User: What surface does this nanobody cover on its target, a bacterial molybdopterin synthase sulfur carrier subunit?

Target: MRVHVIAFARARELLGAGELNLEIAESSTLTTLRERLQREAPRLGQLGTSLRLARNGTLAADSEPLRDGDEVALLPPVSGG

Starting nanobody: QVQLQESGGGLVQPGGSLRLSCAASGLISIRSLLSWYRQAPGKERELVATTLLGGGVAQYADSVKGRFTISRDNAKNTVSLQMNSLKPEDTAVYYCNLESPRPDYPYNYWGQGTQVTVSS

Structure prediction before any mutation:
Amino acid sequence: MRVHVIAFARARELLGAGELNLEIAESSTLTTLRERLQREAPRLGQLGTSLRLARNGTLAADSEPLRDGDEVALLPPVSGG
Amino acid sequence: QVQLQESGGGLVQPGGSLRLSCAASGLISIRSLLSWYRQAPGKERELVATTLLGGGVAQYADSVKGRFTISRDNAKNTVSLQMNSLKPEDTAVYYCNLESPRPDYPYNYWGQGTQVTVSS
């Protein structure tokens, strides 16, 4: 299945692009996508769990299943205070 | 070309409220991120709140969580920041920022800022 990744701010810098398309296995989750993105752009590991993902405009847990045509946004970390 | 204009700043007493608005002119992708930053004198600019224009995502810095609310009015092409229970520590220039995920870098636009002063 195909997913469209968009990235902002620090996540965009570490990814090296503002958007990209990925072909991933069926039954993948956001965890699977994080792992794939870290292999493609190892510097994303600098954000660790501070990297937040939104699936189709909504913040989503890493266990969230993906579907063909999903758009996933990589959001900048917001300071913990 | 995109231009951003903040409004709604001013002087308010502790415990008061203000509503900031960021009006965007020009062609804007719904796949854009709009953020509110603030900068107090002598301090680094910090991210306060952020939202995706195409969705309902909102994230807040811990220092403002529960007090500030970011909202969007697509009919008016504006994003607002409702600031309640204001404290002197919230005194800063507030900026809105728009970022688009274009592959031909960067759609990164800043407004000129609006001053918020919380003082007795």
């Amino acid at each position: 299945m195909r997913v469209h990744v968009i990235a902002f701010a620090r996540a965009r810098e570490l990814l090296g692009a503002g958007e990209l398309n990925l072909e991933i296995a069926e039954s993948s989750t956001l965890t699977t996508l994080r792992e794939r993105l870290q292999r493609e752009a190892p510097r994303l590991g600098q954000l660790g769990t501070s990297l937040r993902l939104a699936r189709n405009g909504t913040l989503a847990a890493d266990s969230e299943p993906l579907r063909d045509g999903d758009e996933v946004a990589l959001l900048p970390p917001v300071s913990g205070g | 070309q995109v231009q951003l204009q903040e409004s709604g700043g001013g002087l308010v007493q502790p415990g008061g409220s203000l509503r900031l608005s960021c009006a965007a002119s020009g062609l804007i992708s719904i796949r854009s991120l709009l953020s509110w930053y603030r900068q107090a004198p002598g301090k680094e600019r910090e991210l306060v709140a952020t939202t995706l224009l195409g969705g309902g995502v909102a994230q807040y810095a811990d220092s403002v969580k529960g007090r500030f609310t970011i909202s969007r009015d697509n009919a008016k092409n504006t994003v607002s920041l409702q600031m309640n229970s204001l404290k002197p520590e919230d005194t800063a220039v507030y900026y809105c920022n728009l970022e688009s995920p274009r592959p031909d870098y960067p759609y990164n636009y800043w407004g000129q800022g609006t001053q918020v002063t919380v003082s007795s």

Model: It covers a strand face bearing the target's Ile6, Phe8 and Leu75, bordered by charged Arg12, Glu19 and Glu71, and extends along the tail through Pro76 and Val78. All structures and outcomes here are computed, not measured. Numbering is sequential along each chain, without an antibody scheme. Replacements are always in the binder, and each trial is compared with the best design so far, the reference.

User: What comes of methionine in place of Glu99 and glutamine in place of Tyr105?

Model: Predicted affinity is lower. Glu99, in CDR3, lies against target Phe8, hydrogen-bonds to the Ala9 backbone and forms a salt bridge with Arg12, while Tyr105 has no steady contact. The variant has no reliable pose, possibly because methionine cannot supply those polar bonds.

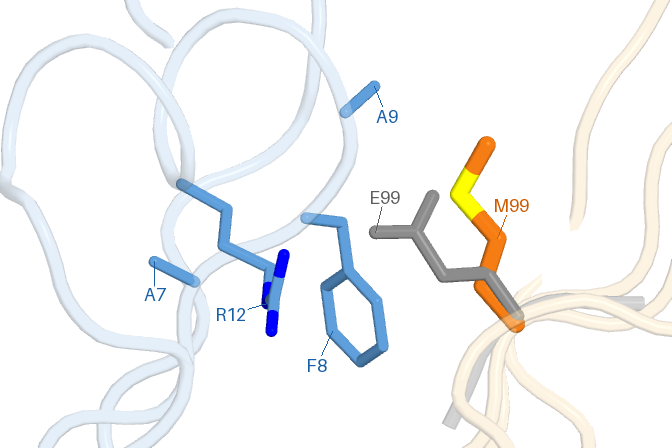
Methionine in place of Glu99 near target Phe8, Ala9 and Arg12, with old side chains gray, new ones orange and target residues blue. Throughout, dashed lines are the polar contacts of just the one model drawn; some don't hold up in repeat predictions, and the text doesn't count them.

User: And asparagine in place of Pro101, with phenylalanine in place of Tyr105?

Model: This ranks lower, again without a dependable pose. Pro101 rests on target Ile6, Phe8 and Gly18, so its ring may both cover that patch and brace CDR3.

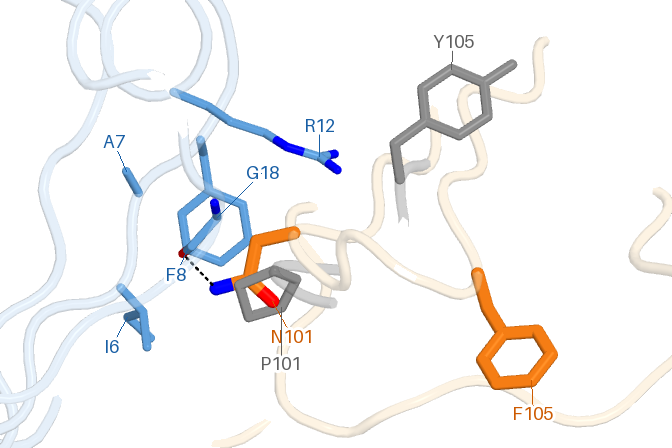
Asparagine in place of Pro101 and phenylalanine in place of Tyr105, with target Ile6, Phe8 and Gly18.

User: How about valine in place of both Gly54 and Pro106?

Model: The ranking is about level, so the reference stays. Val54 grazes target Gly57, and Val106 packs on Arg12, which proline only brushed. Binder Asp62 trades its contact with target Gly80 for a hydrogen bond to Ser79, while binder Arg31 loses its bonds to target His4 and Glu19. Gains and losses may cancel.

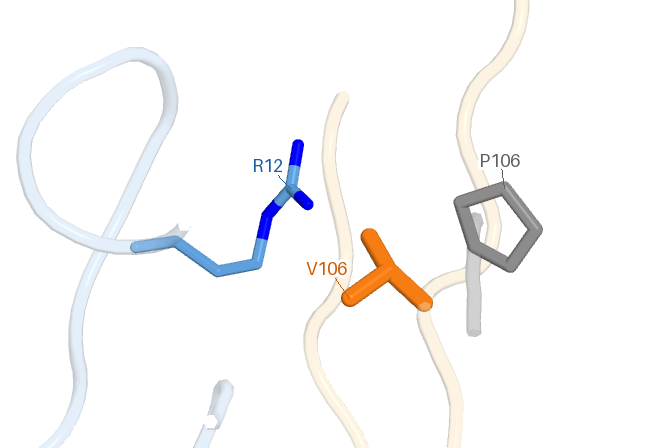
Valine in place of Pro106 beside target Arg12.

User: What about glycine in place of both Ser32 and Asp104?

Model: Predicted affinity is essentially unchanged, and neither is kept. Position 32 skims target Phe8 either way, and position 104 has no steady partner. Despite some contact shifts elsewhere, these side chains seem to contribute little.

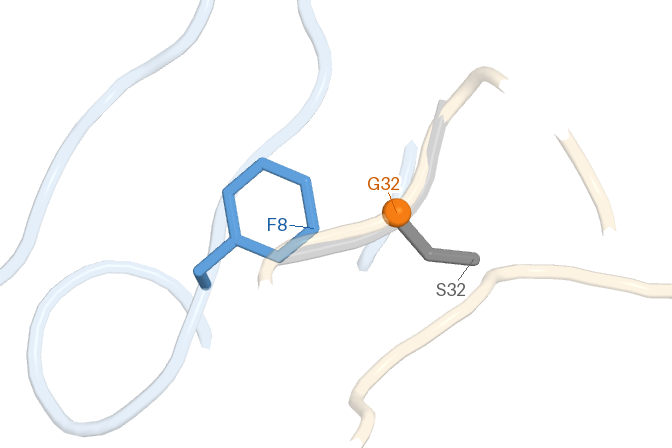
Glycine in place of Ser32 beside target Phe8.

User: Glutamine in place of Glu99, with valine in place of Pro101?

Model: The pair scores far below the reference, and its placement is uncertain. Glutamine lacks the charge that pairs with target Arg12, and valine lacks the ring that lay on Ile6 and Phe8. Either could be responsible.

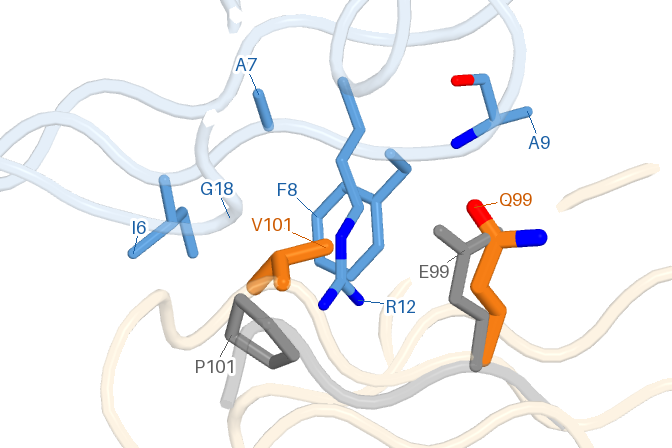
Glutamine in place of Glu99 and valine in place of Pro101, laid onto the earlier pose near target Ile6, Phe8 and Arg12.

User: What happens with tyrosine in place of Thr50 and glutamine in place of Leu52?

Model: Predicted affinity is higher, making this the new reference. In CDR2, Thr50 hardly reached target Val78, whereas tyrosine lies across Leu75, Pro76 and Val78 and hydrogen-bonds to the Pro76 backbone. Gln52 makes only light contacts where leucine packed on target Phe8, Ala73 and Leu75. The tyrosine's added coverage plausibly outweighs that loss.

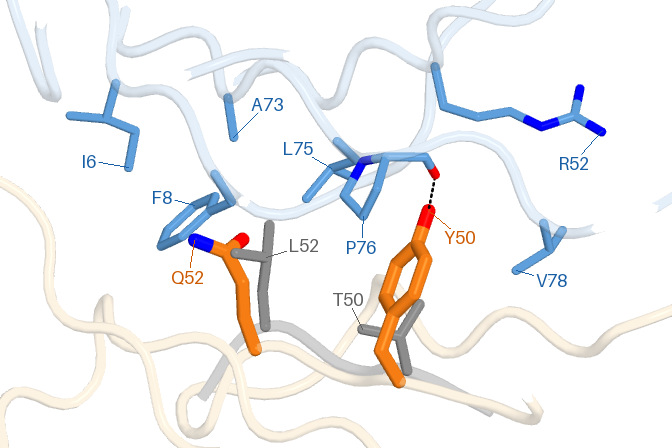
Tyrosine in place of Thr50 and glutamine in place of Leu52, with target Phe8, Leu75, Pro76 and Val78.

User: Asparagine in place of Arg31, and leucine in place of Pro106?

Model: The calculation disfavors them. In CDR1, Asn31 still touches target Ile6, but arginine's salt bridge to Glu71 becomes a neutral hydrogen bond. Leu106 gains packing on target Arg12, apparently too little to compensate.

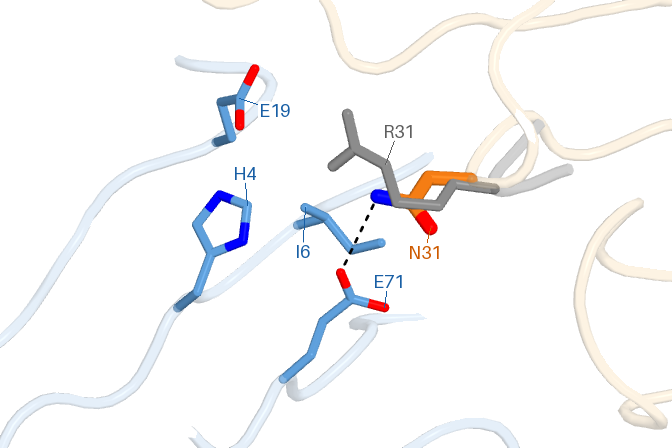
Asparagine in place of Arg31 near target Ile6 and Glu71.

User: What of phenylalanine in place of Leu33 and leucine in place of Pro101?

Model: The variant ranks much lower and has no trustworthy pose. Leu33 sits against target Phe8 and Pro76, and Pro101 against Ile6 and Phe8. Both replacements are larger hydrophobes, so shape may matter as much as greasiness.

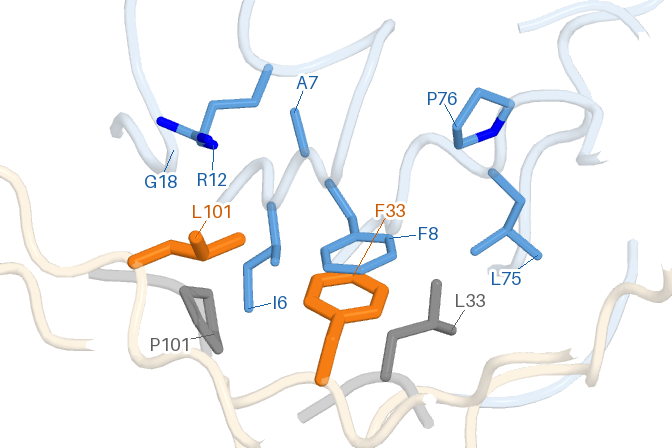
Phenylalanine in place of Leu33 and leucine in place of Pro101, with target Ile6, Phe8 and Pro76.

User: Isoleucine in place of Tyr50, plus asparagine in place of Arg102?

Model: Predicted affinity is far lower, with no clear pose. Arg102 only grazed target Arg12 and Glu19. The likelier cause is isoleucine, which has neither tyrosine's reach nor a hydroxyl for the target's Pro76 backbone.

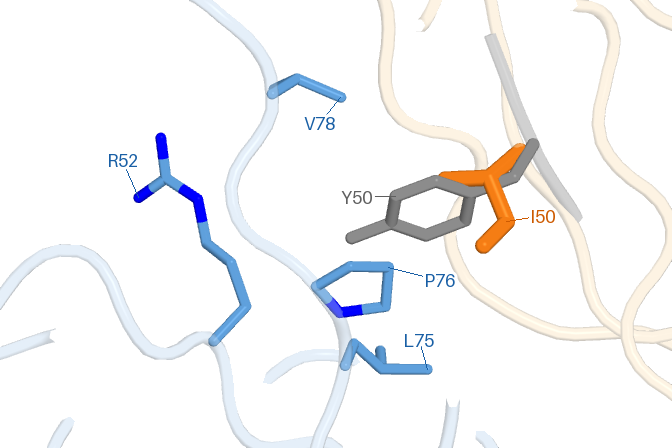
Isoleucine in place of Tyr50, laid onto the earlier pose near target Leu75, Pro76 and Val78.

User: How do tyrosine in place of Leu33 and valine in place of Glu99 fare?

Model: They are strongly disfavored by the calculation, which finds no convincing pose. Both original residues touch target Phe8. Tyrosine may crowd it, and valine cannot bond to the target's Ala9 or Arg12.

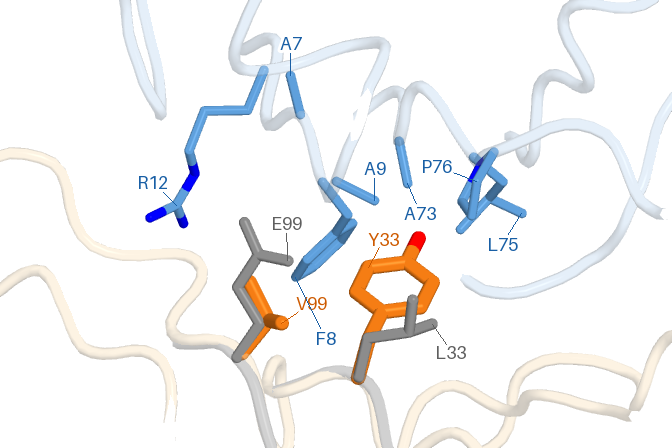
Tyrosine in place of Leu33 and valine in place of Glu99, laid onto the earlier pose near target Phe8, Arg12 and Pro76.

User: And glycine in place of Leu33, with phenylalanine in place of Val57?

Model: This scores far below the reference, with the pose unresolved. Glycine removes the side chain covering target Phe8 and Pro76. Phenylalanine may be too big where valine nestled against target Gly57, Thr58, Leu59 and Leu75.

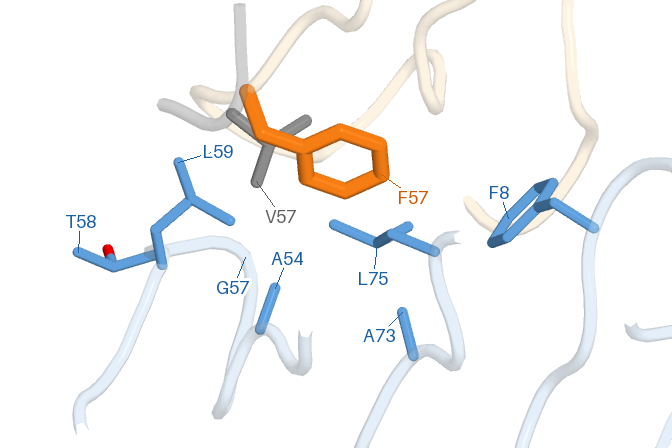
Phenylalanine in place of Val57 near target Thr58, Leu59 and Leu75.

User: Glutamate in place of Pro101 and serine in place of Arg102?

Model: The design ranks far lower and cannot be placed reliably. Proline's packing on target Ile6 and Phe8 is hard to replace with a charge, and losing Arg102 makes the loop more negative still near target Glu19. Both may contribute.

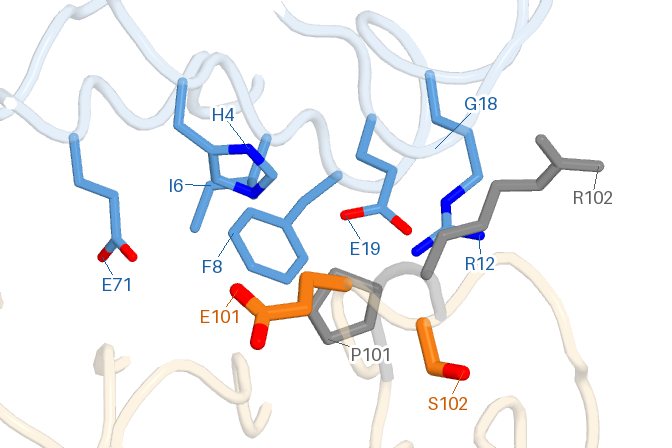
Glutamate in place of Pro101 and serine in place of Arg102, with target Ile6, Phe8 and Glu19.

User: What about leucine in place of Gln52 and serine in place of Pro103?

Model: The calculation favors this pair, which becomes the reference. The restored leucine packs on target Phe8, which glutamine only skimmed. Ser103 hydrogen-bonds to target Glu19 through both side chain and backbone, whereas proline, lacking such donors, only brushed it. Binder Gly56 regains a backbone bond to target Gly57, though binder Asp104 now sits near the like-charged Glu19. Either replacement could drive the gain.

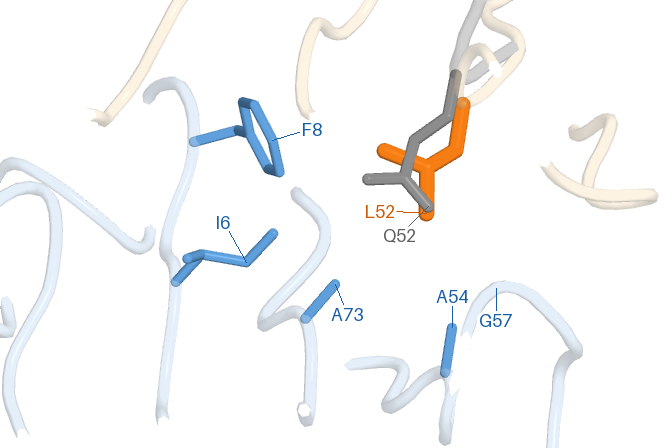
Leucine in place of Gln52 near target Ile6, Phe8 and Ala73.

User: Aspartate in place of Ser29, with threonine in place of Tyr50?

Model: Predicted affinity is lower. Position 29 has no steady contact either way. Threonine just reaches target Val78, giving up tyrosine's packing and its bond to Pro76. Binder Leu52 recovers contact with target Ala73 and Leu75, but that seems insufficient.

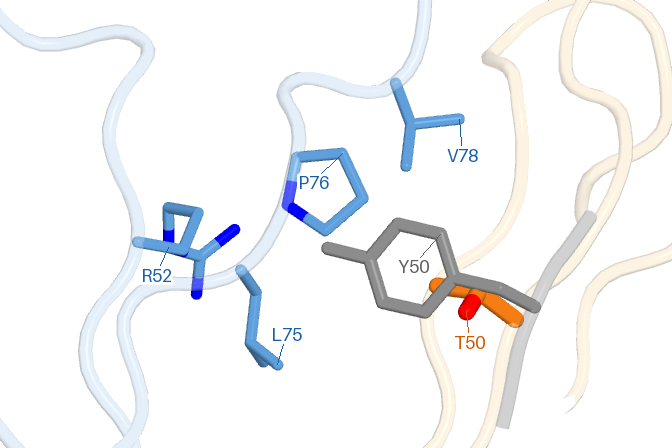
Threonine in place of Tyr50 near target Leu75, Pro76 and Val78.

User: Proline in place of Ser32 and tyrosine in place of Ser103?

Model: These rank lower. Tyr103 keeps the packing and backbone bond with target Glu19 but loses the side-chain hydrogen bond, which may explain the drop. Pro32 grazes target Phe8 as serine did, though it could strain CDR1.

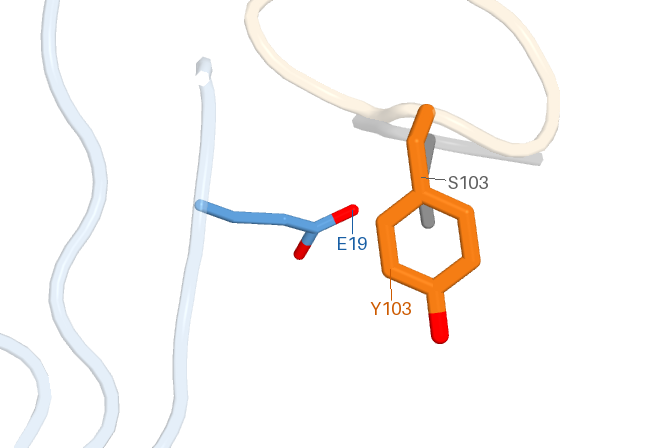
Tyrosine in place of Ser103 beside target Glu19.

User: What follows from tryptophan in place of Tyr50 and serine in place of Asp104?

Model: Predicted affinity is much lower, which the local contacts do not explain. Tryptophan keeps tyrosine's contacts, serine removes the like charge near target Glu19, and binder Arg102 gains salt bridges to Glu19 and Glu71. However, binder Gly56 loses its bond to target Gly57, and binder Val57 leaves Thr58 and Leu75. The bigger ring may displace CDR2.

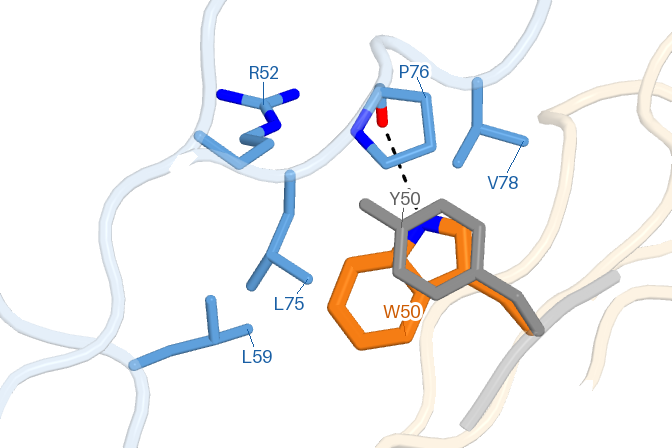
Tryptophan in place of Tyr50 near target Leu75, Pro76 and Val78.

User: And tyrosine in place of both Arg31 and Gly55?

Model: This scores far below the reference. Tyr31 gives up arginine's packing on target Ile6 and its salt bridge to Glu71. Tyr55 gains packing on target Asn56 and Gly57 and a hydrogen bond to Glu71, but binder Gly56 again loses its backbone bond. The new contacts seem a poor exchange.

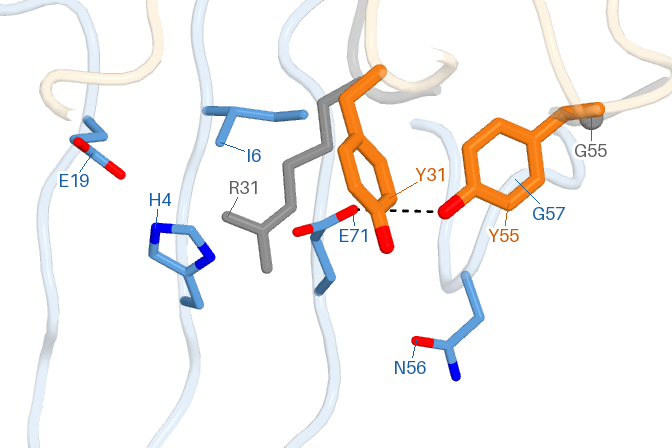
Tyrosine in place of Arg31 and Gly55, with target Ile6, Asn56, Gly57 and Glu71.

User: Which design comes out best overall?

Model: The one differing from the start by tyrosine in place of Thr50 and serine in place of Pro103. It ranks far higher than the starting nanobody, with moderate confidence in its predicted interface.

Final nanobody: QVQLQESGGGLVQPGGSLRLSCAASGLISIRSLLSWYRQAPGKERELVAYTLLGGGVAQYADSVKGRFTISRDNAKNTVSLQMNSLKPEDTAVYYCNLESPRSDYPYNYWGQGTQVTVSS

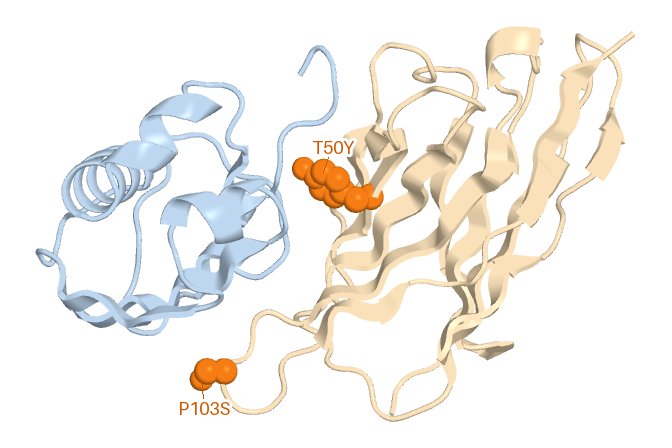
The final complex, with the target pale blue, the binder pale orange and side chains that differ from the start as orange spheres.

User: So what does this target want from a binder?

Model: Replacements came in pairs, so individual preferences are inferences. The predictions favor close-fitting hydrophobes around target Phe8, supplied by binder Leu33, Leu52 and Pro101. They also favor Tyr50 spanning the target's Leu75, Pro76 and Val78, and a compact Val57 against Thr58 and Leu59. At the rim, they favor binder Glu99 opposite target Arg12, binder Arg31 opposite Glu71, and a small hydrogen-bond donor at binder position 103 facing Glu19.

They disfavor removing those paired charges, replacing Pro101, shrinking or enlarging the side chains at binder positions 33 and 50, and adding bulk to CDR2 that costs its backbone bond with target Gly57.